Antibody recognition of a Robiginitomaculum dihydroorotate dehydrogenase

The surface covered by this antibody Fv consisted of a helix near the amino terminus of the target, dihydroorotate dehydrogenase from Robiginitomaculum sp., with the adjoining loop and nearby strands. All structures and binding effects described here were computed, and none was measured.

Target sequence: MDDVIYRLMDQQSWLEAKRTGMFSGSADDKRDGFIHFSTAATVRETARRYYADIPDLMLISVAVKDIEGHLKWEPSRGGVLFPHLYAPLSVSSIQTEQLLDRLENGHNFGPQIP

Starting Fv: VH: EVKLEESGGGLVQPGGSMKLSCAASGFNFLSNLVDWVRQSPEKGLEWVAEILLLAGKPAIHYAESVKGRFTVSRDDSKSSVYLQMNSLRAEDTGIYYCSGWSRFYWGQGTLVTVSA VL: QVVLTQSPGIMSASPGEKVTITCSASSSVRHMYWFQQKPGTSPKLWIYSTSNLASGVPARFRGSGSGTSYSLTISRMEAEDAATYYCQQLGLSSSTFGGGTKLEIK

Binder residues are marked HC (heavy chain) or LC (light chain) and numbered sequentially along each chain; unmarked residues belong to the target. Each design was made from the running best, initially the starting Fv, and compared with it.

The first design put arginine in place of HC Asn32, which grazed Ser92, isoleucine in place of HC Leu54, which lay against Gln11, threonine in place of LC Leu90, which rested on Arg19, and glycine in place of LC Ser94, whose backbone hydrogen-bonded to Arg19. Predicted binding was greatly reduced. No reliable pose emerged, and no single change could be blamed.

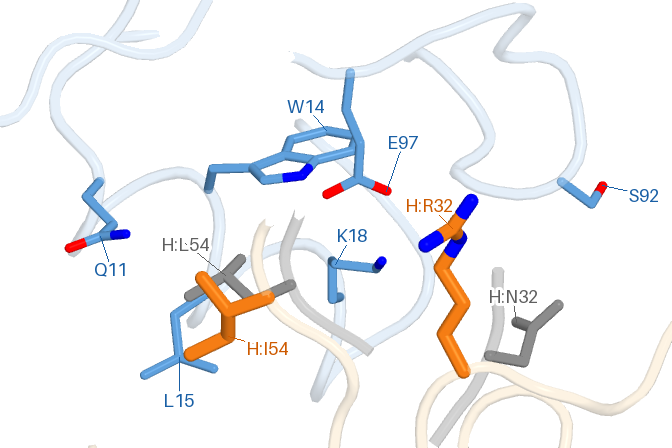
Arginine at HC 32 and isoleucine at HC 54, overlaid on the earlier pose near Gln11 and Ser92, with old side chains gray, new ones orange and target residues blue. The close-ups each come from a single predicted structure, whose polar contacts are dashed; the text goes by what most predictions agree on, which may be fewer bonds.

Next came isoleucine in place of HC Leu33 and valine in place of LC Gly91. The leucine had packed against Arg19, and the glycine backbone had hydrogen-bonded to it. The design was predicted to bind more weakly. Its placement was uncertain, though crowding of the arginine by valine was one possibility.

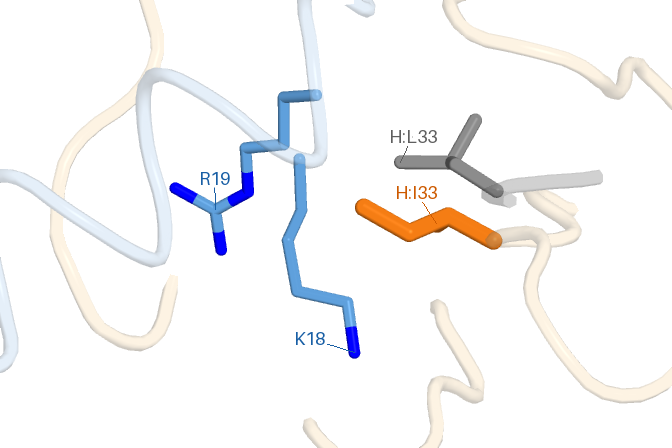
Isoleucine at HC 33, with Lys18 and Arg19.

Another design had tryptophan in place of HC Leu52, which touched Leu15 and Lys18, and aspartate in place of HC Ser102, which touched Thr20 and hydrogen-bonded to the Gly21 backbone. Predicted binding fell steeply. With no dependable structure, either the added bulk or the added charge could have been responsible.

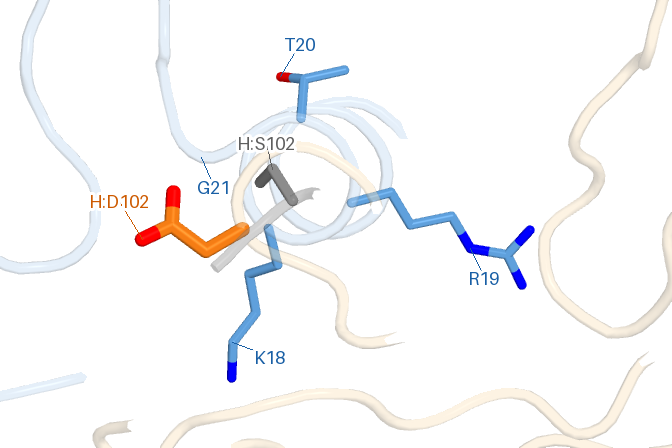
Aspartate at HC 102, with Thr20 and Gly21.

Isoleucine in place of LC Leu92, a neighbor of Gln12, left predicted binding essentially unchanged. The isomer packed against the same glutamine, suggesting that either branching pattern fitted. The starting Fv remained the running best.

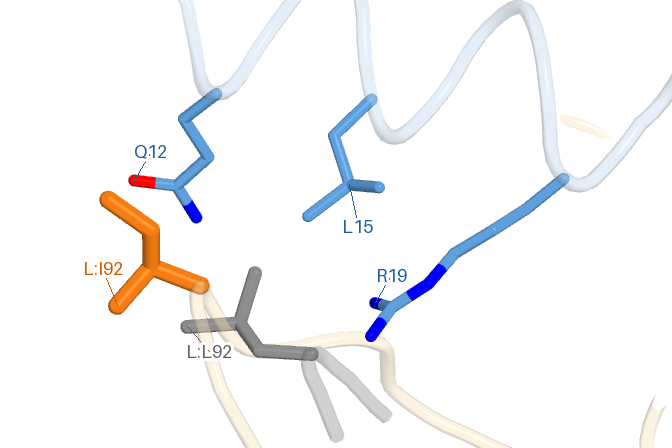
Isoleucine at LC 92, with Gln12, Leu15 and Arg19.

With tyrosine in place of HC Leu52, the residue lying against Leu15 and Lys18, predicted binding was reduced. The complex could not be modelled with confidence. Both aromatic replacements here had appeared in poorer designs, so the space beside the helix may have been too small for a ring.

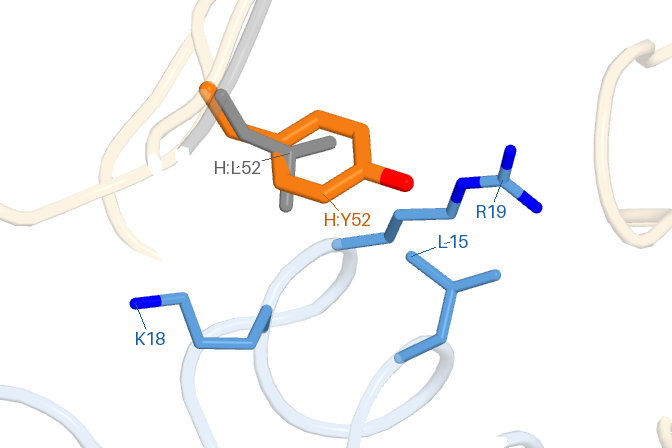
Tyrosine at HC 52, with Leu15 and Lys18.

Glutamate in place of LC Leu90 put an acid where leucine had packed against Arg19. This design was predicted to bind more weakly and had no convincing pose. Arginine offers a hydrocarbon stem and a flat face as well as a charge, and nonpolar packing probably suited this spot better than a carboxylate, which is costly to strip of water.

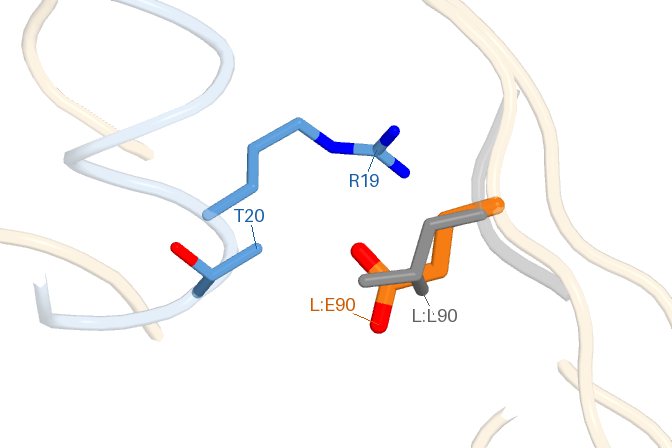
Glutamate at LC 90, overlaid on the earlier pose, with Arg19 and Thr20.

One design combined valine in place of HC Ser31, lysine in place of HC Ala55, lysine in place of LC Arg30 and serine in place of LC Gly91. The old residues had, respectively, brushed Lys18, made a backbone hydrogen bond to Glu97, formed a salt bridge with Glu16 and made a backbone hydrogen bond to Arg19. Predicted binding was much reduced. No trustworthy pose was available to show why.

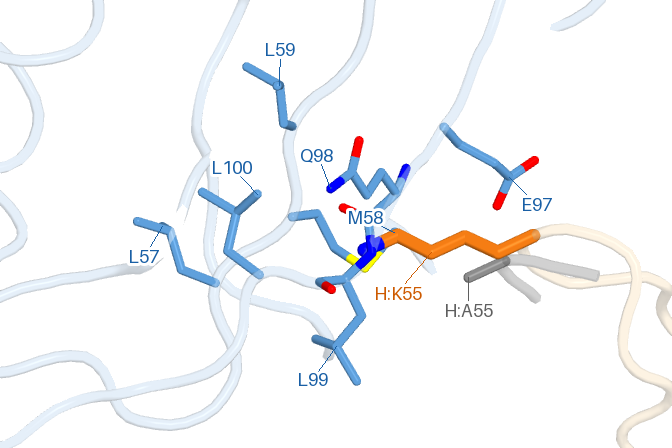
Lysine at HC 55, overlaid on the earlier pose, with Met58, Glu97, Gln98 and Leu99.

The following design carried tyrosine in place of HC Trp101, phenylalanine in place of LC Tyr33, phenylalanine in place of LC Leu90 and isoleucine in place of LC Leu92. The old residues had contacted Ser92, Thr20, Arg19 and Gln12, in that order. Predicted binding was improved, and this became the running best. HC Tyr101 and LC Phe33 kept their predecessors' partners, LC Phe90 spanned Arg19 and Thr20, and the LC Ile92 backbone hydrogen-bonded to Arg19. Elsewhere, HC Asn32 and HC Ser102 hydrogen-bonded to Ser92, and HC Arg103 no longer held its positive charge close to Arg19. Broader packing and less repulsion may have helped, but the credit belonged to the set.

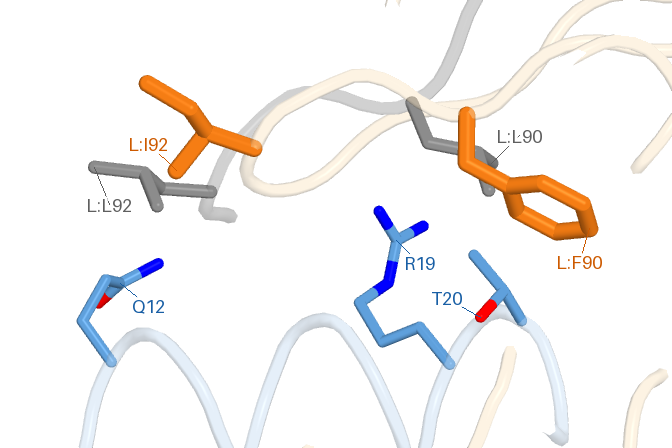
Phenylalanine at LC 90 and isoleucine at LC 92, with Gln12, Arg19 and Thr20.

Proline in place of HC Ser102 removed a residue that packed against Gly21 and hydrogen-bonded to its backbone and to Ser92. The design was predicted to bind far more tightly and was carried forward. Proline kept only the packing, but the pose shifted: HC Leu54 reached Met58, HC Ala55 settled against Glu97 and HC Tyr101 met Arg19, while HC Ser31 and HC Asn32 lost hydrogen bonds. By restricting the backbone, proline probably held the third HC loop in a shape that seated the Fv better.

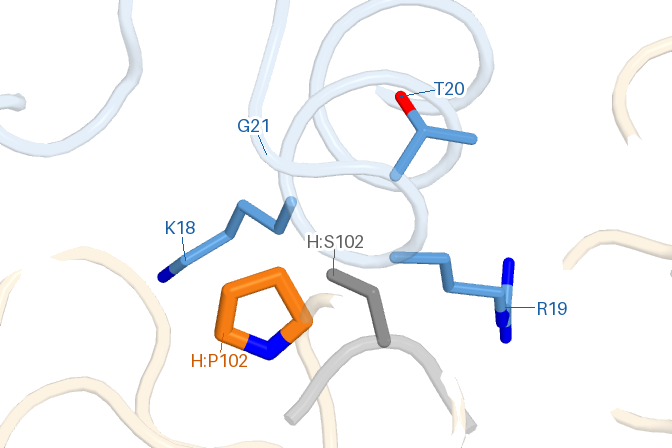
Proline at HC 102, with Thr20 and Gly21 and the old binder overlaid on the new pose.

Serine in place of HC Leu54 was then joined by methionine in place of HC Pro102, tyrosine in place of LC Gly91 and leucine in place of LC Ile92. HC Leu54 had contacted Gln11 and Met58, the proline Gly21 and the isoleucine Gln12, while the glycine skimmed Gln12 and Arg19. Predicted binding dropped sharply. No credible pose was found, leaving lost packing, a looser loop and crowding all possible.

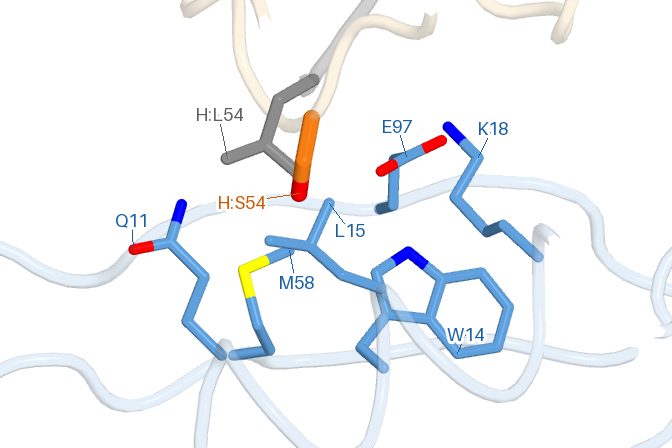
Serine at HC 54, with Gln11 and Met58.

A further design used serine in place of HC Ala55 and isoleucine in place of HC Phe104. The alanine had touched Glu97 and Gln98, with a backbone hydrogen bond to Glu97, and the phenylalanine had lain against Arg19. Much weaker binding was predicted. Serine hydrogen-bonded to the Leu99 backbone instead, and isoleucine scarcely reached Arg19. The new bond apparently could not offset the losses at the two sites.

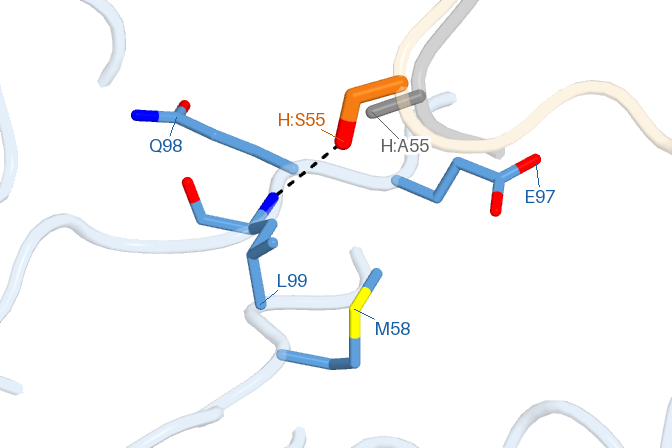
Serine at HC 55, with Glu97, Gln98 and Leu99.

Threonine in place of HC Pro102, beside Gly21, greatly reduced predicted binding. Threonine still touched Gly21, but the pose moved. Despite some new packing on the helix, HC Leu54 left Met58, HC Tyr101 left Arg19, and HC Arg103 lost its backbone-to-backbone hydrogen bond with Arg19. This suggested that proline mattered more for loop shape than for its own contact.

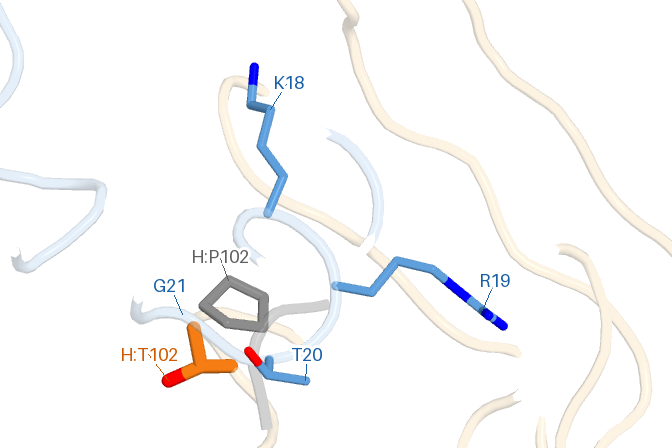
Threonine at HC 102, with Arg19, Thr20 and Gly21.

With phenylalanine in place of HC Leu54, which bridged Gln11 and Met58, the Fv was predicted to bind much more weakly. The ring contacted Met58 and Leu99 but not Gln11, and HC Ala55 lost its packing on Glu97 and Gln98. The larger side chain seemed to displace its neighbor from the strand.

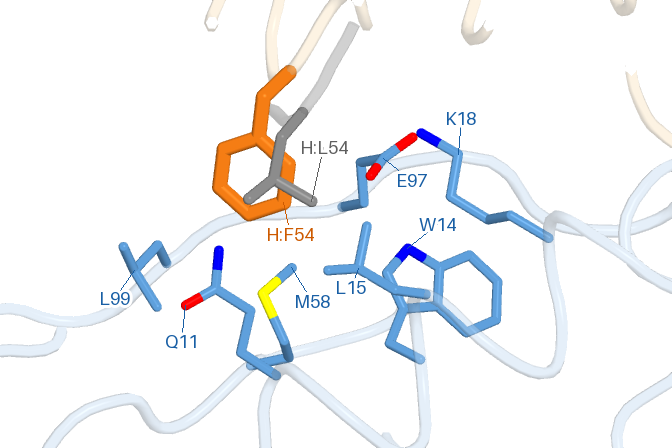
Phenylalanine at HC 54, with Gln11, Met58 and Leu99.

Methionine in place of HC Leu53, whose backbone hydrogen-bonded to Lys18, was paired with alanine in place of HC Pro102, which rested on Gly21. Predicted binding was far weaker. Both contacts survived, yet the pose shifted, with HC Leu52 gaining helix contacts while HC Leu54 and HC Ala55 lost packing on Met58, Glu97 and Gln98. The resemblance to the threonine design pointed to the missing proline, although methionine could have contributed.

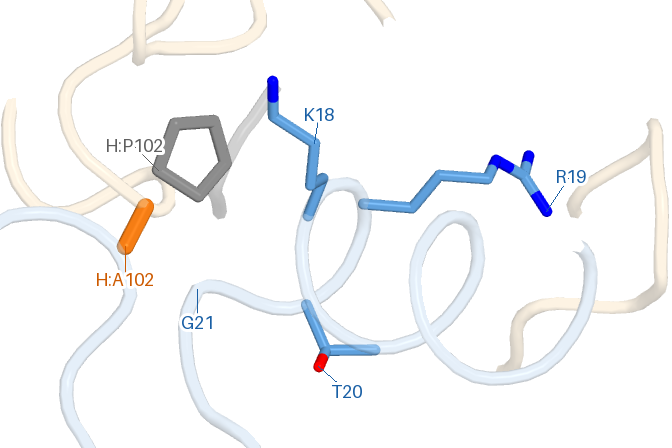
Alanine at HC 102, with Lys18, Arg19 and Gly21.

Isoleucine in place of HC Leu33, which packed against Arg19, was then combined with tyrosine in place of LC Phe33, which barely reached Thr20. The design was predicted to bind more tightly and became the running best. Isoleucine stayed on Arg19, and tyrosine lightly touched Glu16 and Thr20, differences too small to explain the gain. The earlier setback with this isoleucine may therefore have reflected the accompanying valine or the different background.

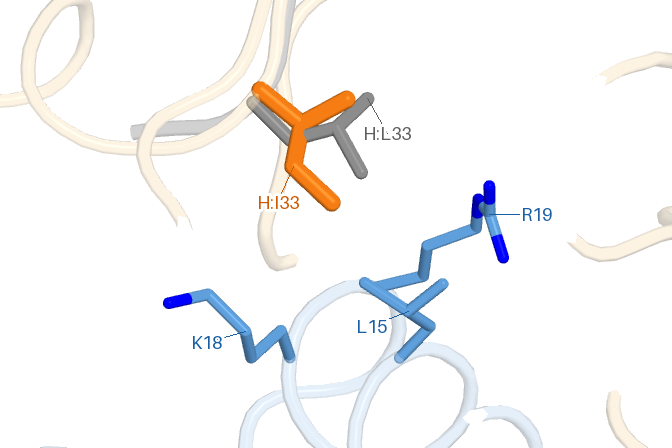
Isoleucine at HC 33, with Leu15, Lys18 and Arg19.

That design was the best overall, with a confidently modelled interface and predicted binding far tighter than at the start. It retained HC Ile33, HC Tyr101, HC Pro102, LC Phe90 and LC Ile92, while LC Tyr33 had been restored.

Final Fv: VH: EVKLEESGGGLVQPGGSMKLSCAASGFNFLSNIVDWVRQSPEKGLEWVAEILLLAGKPAIHYAESVKGRFTVSRDDSKSSVYLQMNSLRAEDTGIYYCSGYPRFYWGQGTLVTVSA VL: QVVLTQSPGIMSASPGEKVTITCSASSSVRHMYWFQQKPGTSPKLWIYSTSNLASGVPARFRGSGSGTSYSLTISRMEAEDAATYYCQQFGISSSTFGGGTKLEIK

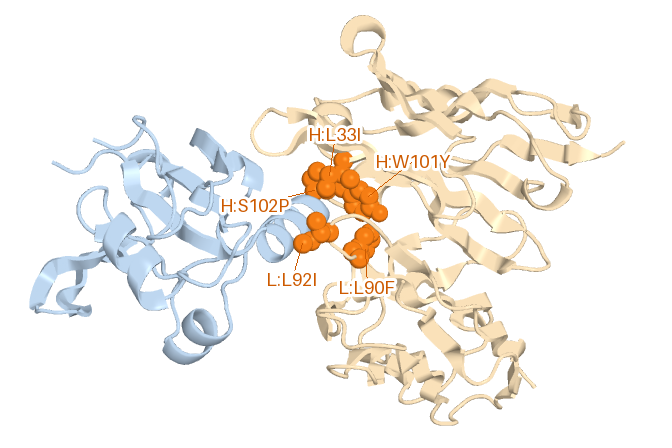
The whole final complex, with the target pale blue, the binder pale orange and side chains that differ from the start as orange spheres.

The predictions favored a binder built around Arg19, with nonpolar or aromatic packing from HC Ile33, HC Tyr101, HC Phe104 and LC Phe90, a salt bridge from HC Glu50 and a backbone hydrogen bond from HC Arg103. Proline at HC 102, against Gly21, had the clearest individual support. The second HC loop was best served by leucines against Leu15 (HC 52) and between Gln11 and Met58 (HC 54), and by a small alanine at HC 55 against Glu97 and Gln98. In the final model, LC Arg30 paired with Asp10 and Glu16, and a branched aliphatic residue at LC 92 covered Gln12. The predictions argued against aromatic rings at HC 52 or HC 54, glutamate at LC 90 and giving up the proline. Replacing LC Gly91 also appeared unfavorable, although it was never tested alone.